# Reading the interface between a minibinder and a fungal lectin

The target is a ricin B lectin domain-containing protein from *Rhizoctonia solani*, possibly one domain of it: MTGISLPAGTYILQNAATNSLLDLWNSESTEGSVIQGHQPNGGNNQKWVLAWTGIGNSVTLRNVASGTYIGKGSTGVVEGSPVLGSSTPERLLLVAVDKGFAIEATDNRAYVLDLAQNSSANRVPAVYRNNNANDTQKWYFVKQD

The starting design is a helical minibinder of 63 residues: DEVELAKKLYKLAKKAASPKQLEKFKEWLLFMVAHAPDDNPNAPLTDENKAGVKELFEWFEKQ

This is the structural model for those sequences.
């Protein structure tokens, strides 16, 4: 894990607690598009292209359907703030954990990608939260090539 | 209660999101309330869902 990086490519991200996938609501490409947990459906809006930025082992995650990235609110990342689709990517750090990876926001590394609730429902938004080691903050990266 | 969850999420989003991002987020919150707790978004909205959407929309008007 540590020192062995995920290869660039296309992935689904499965939440370790809920088994739902990271999903771009309605495949929207506009600023502020909502990123959520959703039951698997094979859609391109549930597929993310991982690319290495060349800056400090950070990555970006670009949605296959929209061509936009995992981003944040325009003023930054704070406790509970939403994970939003944007043409301006958030640089992310992947930290190997006991169940896949934690995904830290480089804007503020105290915060990781989480689901707002421990629920597999199709309407659970992704949020940035302080790392508390809950399984909702852990993501399996499953390569789709 | 999905409406109370939506209000909480909106307040958190407002701390970080621009007005444009907030408008998109409000659209999604209305969608979330409209389809709770049903995981089938193609199902007709219940009277409870419609009432929740109305309550949330009116709450937004006061913010």
């Amino acid at each position: 894990m540590t020192g062995i990086s995920l290869p660039a490519g296309t992935y689904i991200l499965q939440n370790a607690a809920t088994n739902s996938l990271l999903d771009l609501w309605n495949s929207e490409s506009t600023e502020g598009s909502v990123i959520q947990g959703h039951q698997p459906n094979g859609g391109n809006n549930q597929k993310w292209v991982l690319a290495w930025t060349g800056i400090g082992n950070s990555v970006t995650l670009r949605n296959v359907a929209s061509g936009t990235y995992i981003g944040k609110g325009s003023t930054g990342v704070v406790e509970g703030s939403p994970v939003l689709g944007s043409s301006t990517p958030e640089r992310l750090l992947l930290v190997a954990v006991d169940k896949g990876f934690a995904i830290e926001a480089t804007d503020n590394r105290a915060y990781v990608l989480d689901l707002a609730q421990n629920s597999s429902a199709n309407r659970v938004p992704a949020v940035y939260r302080n790392n508390n080691a809950n399984d909702t903050q852990k993501w399996y990266f499953v390569k789709q090539d | 209660d999905e409406v109370e969850l939506a209000k909480k999420l909106y307040k958190l989003a407002k701390k970080a999101a621009s007005p444009k991002q907030l408008e998109k987020f409000k659209e999604w919150l209305l969608f979330m309330v409209a389809h709770a707790p049903d995981d089938n978004p193609n199902a007709p909205l219940t009277d409870e869902n419609k009432a929740g959407v109305k309550e949330l929309f009116e709450w937004f008007e006061k913010q």

The site has a largely nonpolar center formed by target Trp25, Val34, Pro82 and Pro125. Beside it, the target loop from Lys72 to Thr75 offers backbone and hydroxyl groups for hydrogen bonding, while target Glu28 and Arg123 supply charges. The binder covers this surface with its first two helices and the loops that follow them.

All structures and outcomes here are computational predictions, not experimental measurements. Each round alters the working design, the highest-ranked variant up to that point, and is judged against it.

## 1. p.Lys24Glu

Binder Lys24, in helix 2, forms a salt bridge with target Glu28 and rests against target Gly32. Glutamate reverses its charge.

The variant ranks far worse and is dropped. It cannot be placed reliably on the target, so there are no new contacts to read. The likely cause is repulsion between the new carboxylate and target Glu28.

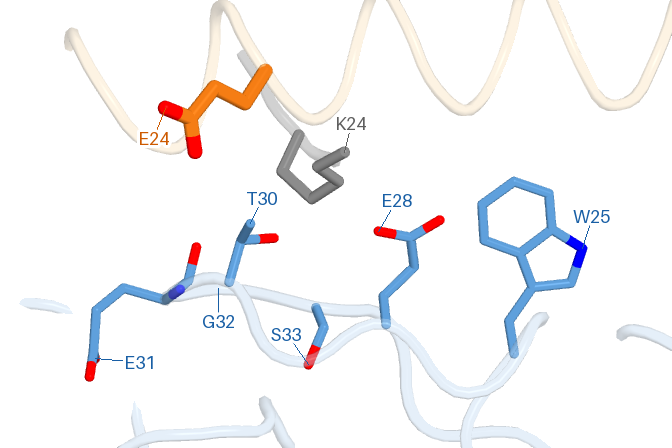
The p.Lys24Glu change near target Glu28 and Gly32, with the old side chain in gray, the new one in orange and target residues in blue. These views use one predicted model apiece and draw its polar contacts as dashes; only those that persist from model to model count as bonds in the text.

## 2. p.Ala16Phe

Binder Ala16, in helix 1, hydrogen bonds through its backbone to the backbone of target Ser74 and Thr75, and to the Thr75 side chain. The change adds an aromatic ring.

This is predicted to be strongly deleterious, and no trustworthy binding mode emerges. Backbone hydrogen bonds require the chains to approach closely, which a methyl group allows and a bulky ring probably prevents. Alanine stays.

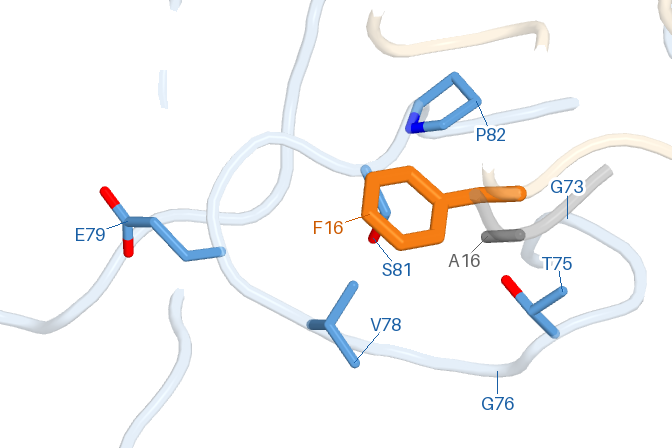
The p.Ala16Phe change beside target Thr75, Val78 and Pro82.

## 3. p.Lys20Ser and p.Lys24Ile

Both lysines lie in binder helix 2. Lys20 has no lasting contact with the target, whereas Lys24 pairs with target Glu28.

The combination ranks worse and is not kept. Binder Ser20 also finds no steady partner, and Ile24 touches target Gly32 but cannot form a salt bridge. Losing that polar contact with nothing in return is a plausible cause, although the two changes cannot be separated.

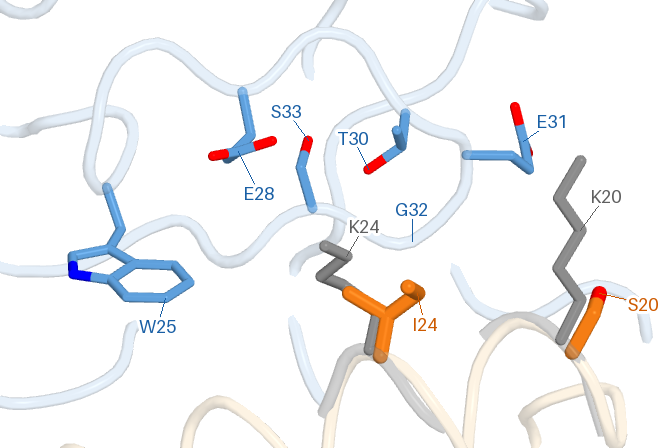
The p.Lys20Ser and p.Lys24Ile changes, shown with target Glu28, Glu31 and Gly32.

## 4. p.Gln21Glu and p.Phe25Ile

In helix 2, binder Gln21 fits against target Gly32, Gly73 and Leu84 and hydrogen bonds to the backbone of target Lys72 and Ser74. Binder Phe25 covers target Val34 and Pro82.

The pair ranks far worse, gives no dependable model of the complex and is discarded. Glutamate lacks the amide that lets glutamine donate hydrogen bonds, and isoleucine offers less surface than a phenyl ring. Either loss, or both, could be responsible.

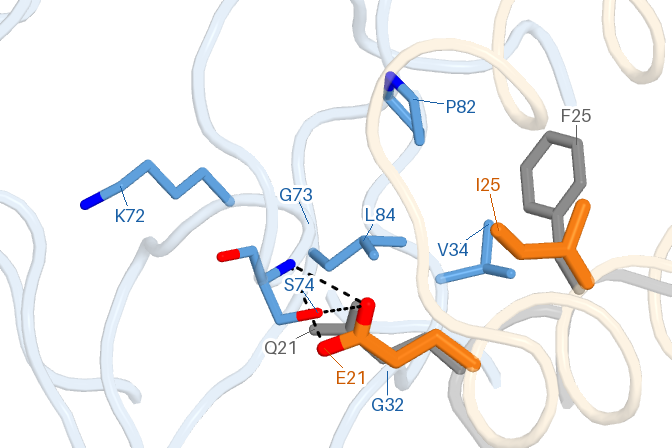
The p.Gln21Glu and p.Phe25Ile changes among target Val34, Lys72, Ser74 and Pro82.

## 5. p.Ser18Glu

Binder Ser18 sits in the loop between helices 1 and 2, where its backbone hydrogen bonds to target Ser74.

Glutamate here is predicted to be deleterious, so serine remains. Binder Glu18 still bonds to target Ser74, but now through its side chain. A long, flexible side chain may hold the loop less firmly than a backbone contact does.

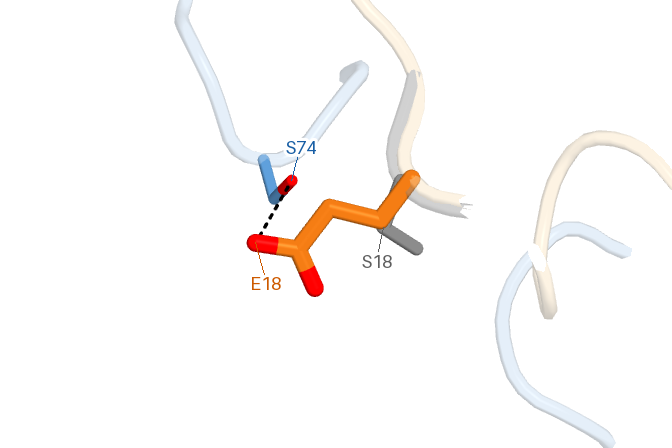
The p.Ser18Glu change next to target Ser74.

## 6. p.Lys24Thr

Binder Lys24, the partner of target Glu28, is now replaced by a short, uncharged, polar residue.

The change is predicted to be neutral, and the working design keeps lysine. Binder Thr24 stays against target Gly32 and hydrogen bonds to the backbone of target Glu31. Elsewhere, binder Gln21 gains contact with Glu31, and binder Trp28 loses its hydrogen bond to target Gln36. The salt bridge thus appears replaceable, perhaps because another polar contact compensates.

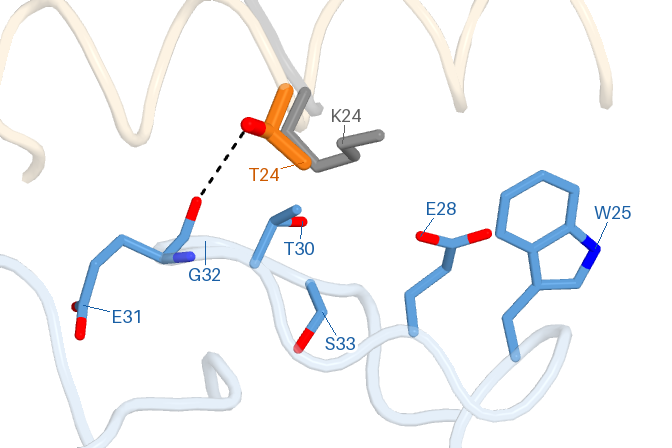
The p.Lys24Thr change facing target Glu28, Glu31 and Gly32.

## 7. p.Trp28Leu

Binder Trp28, in helix 2, nestles among target Trp25, Val34, Arg123 and Pro125 and hydrogen bonds to target Gln36.

With leucine the design ranks far worse, and its position on the target becomes uncertain. Leucine is hydrophobic, but it has no polar group and is probably too small to fill this space. The change is rejected.

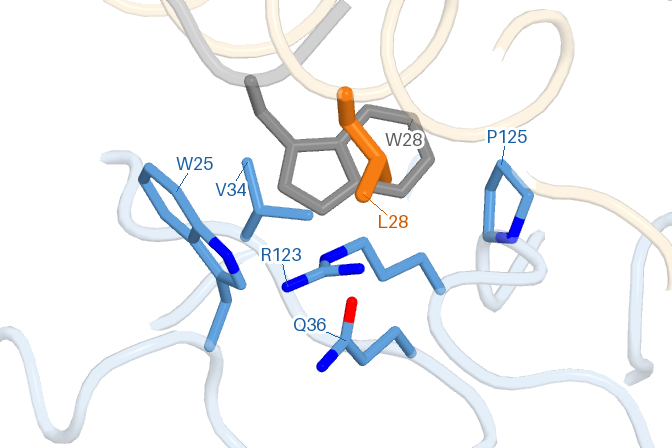
The p.Trp28Leu change amid target Trp25, Val34, Gln36, Arg123 and Pro125.

## 8. p.Trp28Tyr and p.Asp38Asn

Binder Trp28, with its central packing and its bond to target Gln36, gives way to a smaller aromatic residue. Binder Asp38, in the loop after helix 2, has no persistent target contact.

This variant ranks better and becomes the working design. Tyr28 preserves the packing and the Gln36 bond, lies against Gln36 as well, and adds a hydrogen bond to the backbone of target Arg123. The backbone of Asn38 also bonds to Arg123. Binder Leu9 now reaches target Ala116, and binder Met32 reaches target Pro125. The added bonds plausibly explain the gain, but neither change can be credited alone.

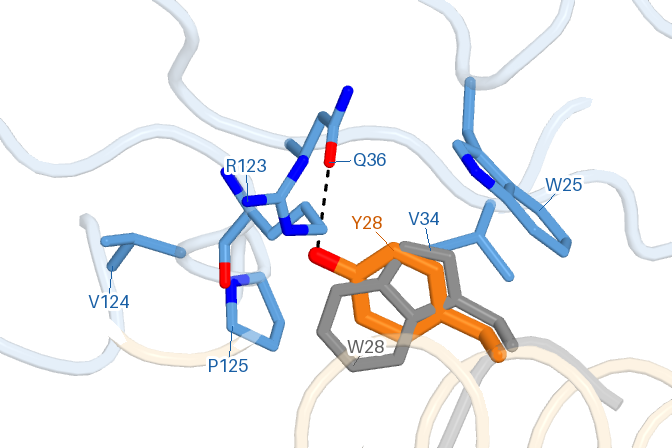
The p.Trp28Tyr change with target Trp25, Gln36, Arg123 and Pro125.

## 9. p.Leu5Thr and p.Gln21Gly

Binder Leu5, in helix 1, leans on target Gln117, while binder Gln21 bonds to the target backbone at Lys72 and Ser74.

Together the changes are predicted to be strongly deleterious, with no convincing arrangement of the complex, and both are dropped. Glycine removes the bonding side chain and tends to destabilize helices, making it the likelier cause, though threonine may contribute.

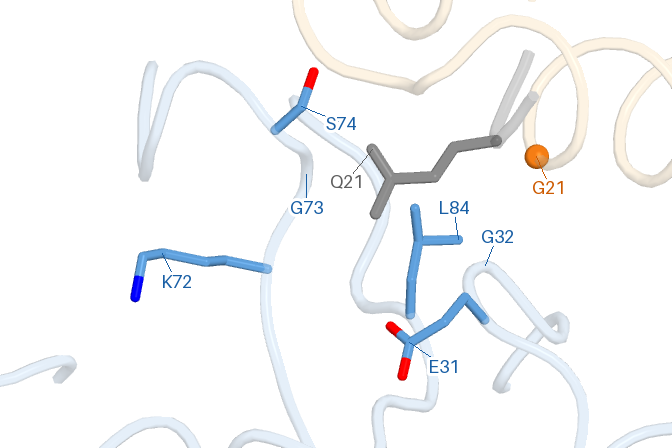
The p.Gln21Gly change near target Lys72, Gly73, Ser74 and Leu84.

## 10. p.Leu12Ala

Binder Leu12, in helix 1, lies against Gly80 in a target loop. The change trims it to a methyl group.

Alanine is predicted to be beneficial and is carried forward. It still touches Gly80, and binder Lys15 gains contact with target Val78. A smaller side chain may let the helix settle more comfortably against this loop.

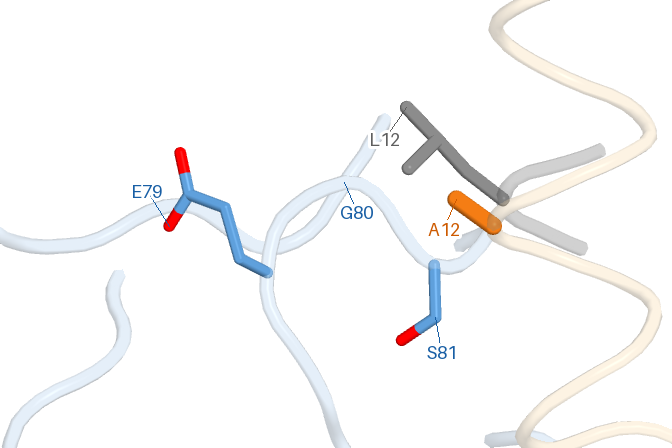
The p.Leu12Ala change opposite target Glu79, Gly80 and Ser81.

## 11. p.Asn40Asp

Binder Asn40, in the loop after helix 2, only grazes target Arg123. Aspartate introduces a negative charge.

The ranking is essentially unchanged, and asparagine stays. Asp40 makes no sustained contact with the target, so the charge apparently is not positioned to pair with the arginine.

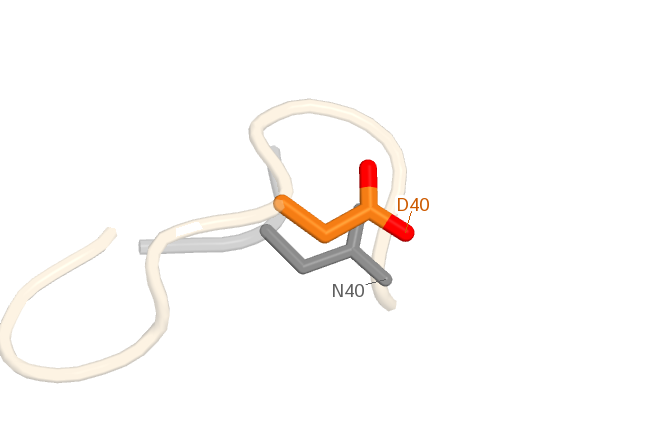
The p.Asn40Asp change, with no target residue near enough to be drawn.

## 12. p.Phe57Glu

Binder Phe57 belongs to helix 3 and has no regular partner on the target.

The change is predicted to be neutral and is not adopted. Glu57 likewise lies outside the interface, which probably explains the result. This says little about how well the binder's own fold would tolerate the change.

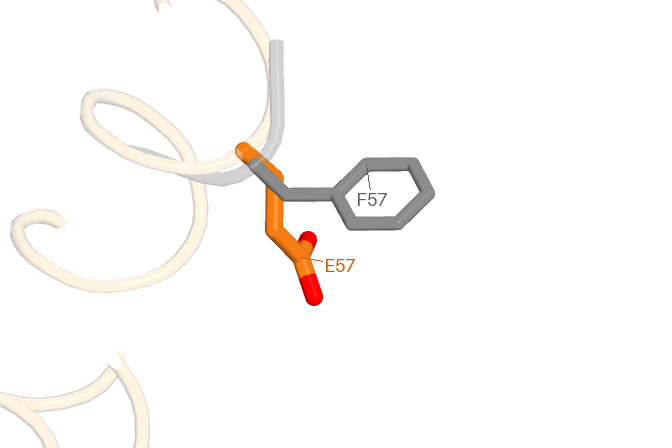
The p.Phe57Glu change, too far from the target for any of its residues to appear.

## 13. p.Pro37Gly

Binder Pro37 lies in the loop after helix 2. Its backbone bonds to target Arg123 in the starting design, but it has no stable target contact in the working design.

The glycine variant ranks better and takes over as the working design. Gly37 does not engage the target itself, but the backbone of binder Asp39 gains a hydrogen bond to target Asn122. The benefit seems indirect: without the rigid proline ring, the loop may place its other residues better.

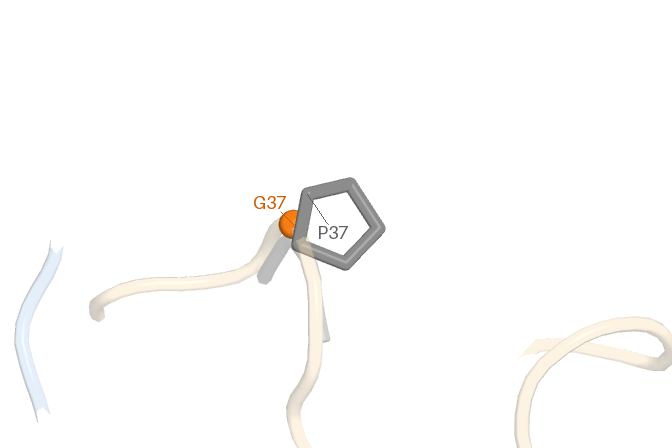
The p.Pro37Gly change, with no target residue within drawing distance.

## 14. p.Leu9Phe

Binder Leu9, in helix 1, contacts target Ala116 and Pro125.

Phenylalanine ranks about level, so leucine is retained. The ring keeps these contacts and reaches target Gln117, and binder Tyr28 gains a bond to the backbone of target Val124. However, binder Glu2 loses its bond to Gln117, binder Lys15 leaves target Val78, and the binder Asp39 side chain releases the backbone of target Asn122. Gains and losses appear to cancel.

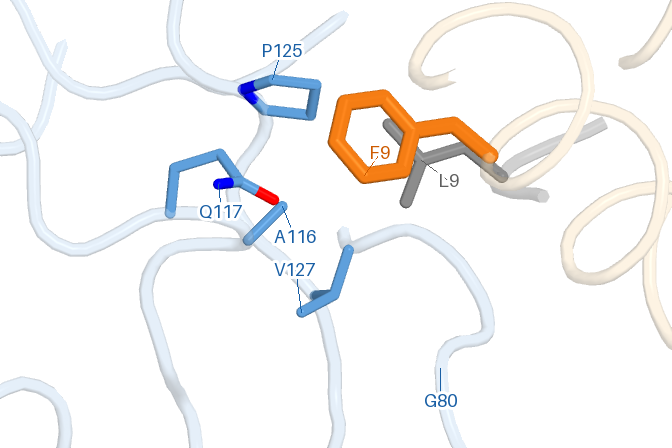
The p.Leu9Phe change beside target Ala116, Gln117 and Pro125.

## 15. p.Gln21Ile and p.Phe31Arg

Binder Gln21 bonds to the backbone of target Lys72 and Ser74. Farther along helix 2, binder Phe31 rests on target Trp25 and Arg123.

The variant ranks far worse and is set aside. Ile21 touches only target Gly32, and Arg31 only target Trp25. Binder Lys24 gains a bond to target Thr30, but binder Lys15 loses target Val78, and binder Glu27 parts from target Trp25 and Glu28. The missing glutamine bonds are a likely cause, consistent with rounds 4 and 9, although a positive charge near Arg123 could also hurt.

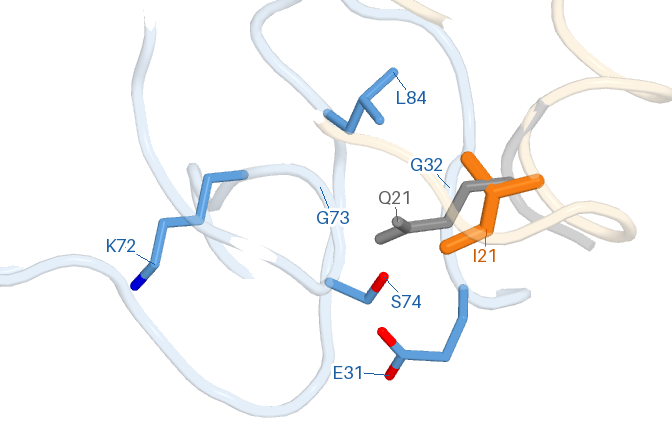
The p.Gln21Ile change with target Gly32, Lys72, Ser74 and Leu84.

## 16. p.Lys15Tyr

Binder Lys15, in helix 1, hydrogen bonds through its backbone to target Thr75 and lies against target Val78.

Tyrosine is predicted to be neutral and is not kept. It makes the same contacts, which suggests that they do not depend on lysine's charge.

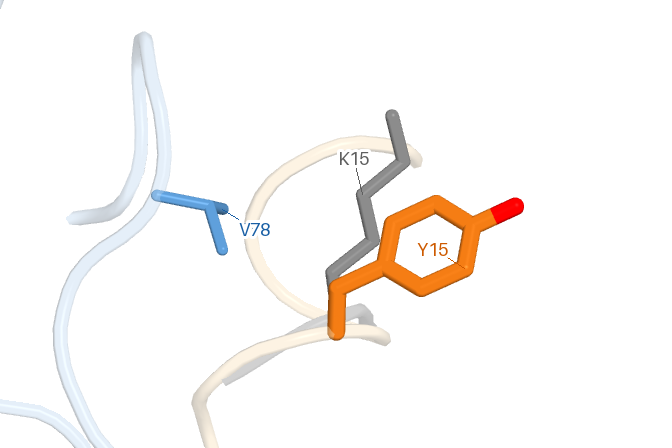
The p.Lys15Tyr change next to target Val78.

## The resulting design

The best design overall is that of round 13, which carries p.Leu12Ala, p.Trp28Tyr, p.Pro37Gly and p.Asp38Asn. It ranks far better than the start, and its interface is modelled with confidence.

Its sequence is: DEVELAKKLYKAAKKAASPKQLEKFKEYLLFMVAHAGNDNPNAPLTDENKAGVKELFEWFEKQ

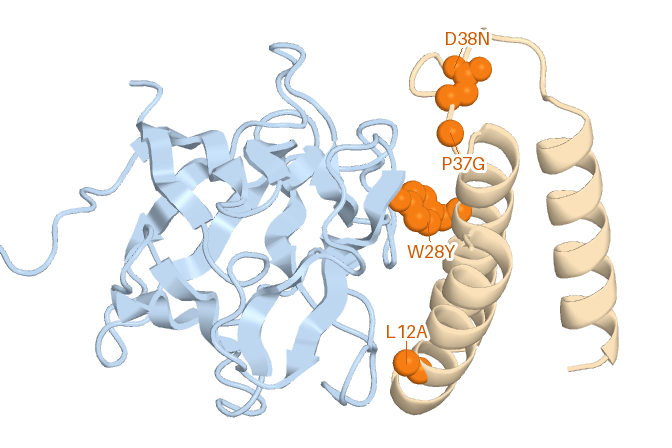
The whole final complex, with the target in pale blue, the binder in pale orange and the side chains that differ from the start as orange spheres.

## What this target wants from a binder

At the center, the predictions favor an aromatic residue that can hydrogen bond at binder position 28. Tyrosine or tryptophan fits between target Trp25, Val34 and Pro125 and reaches target Gln36, with binder Phe25 and Phe31 packing alongside. They also favor glutamine at binder position 21, bonded to the target backbone. Every variant lacking it ranks far worse, though each carries a second change.

Against the target loops, small side chains are preferred: alanine at binder positions 12 and 16, and serine at 18. Glycine is favored over proline at 37, probably because it helps the binder loop meet target Asn122. Binder position 24 accepts lysine or threonine, while positions 9, 15, 40 and 57 tolerate the replacements tried without gain.

The predictions argue against a negative charge at binder position 24, bulk at 16, glutamate at 18 and a smaller aliphatic residue at 28.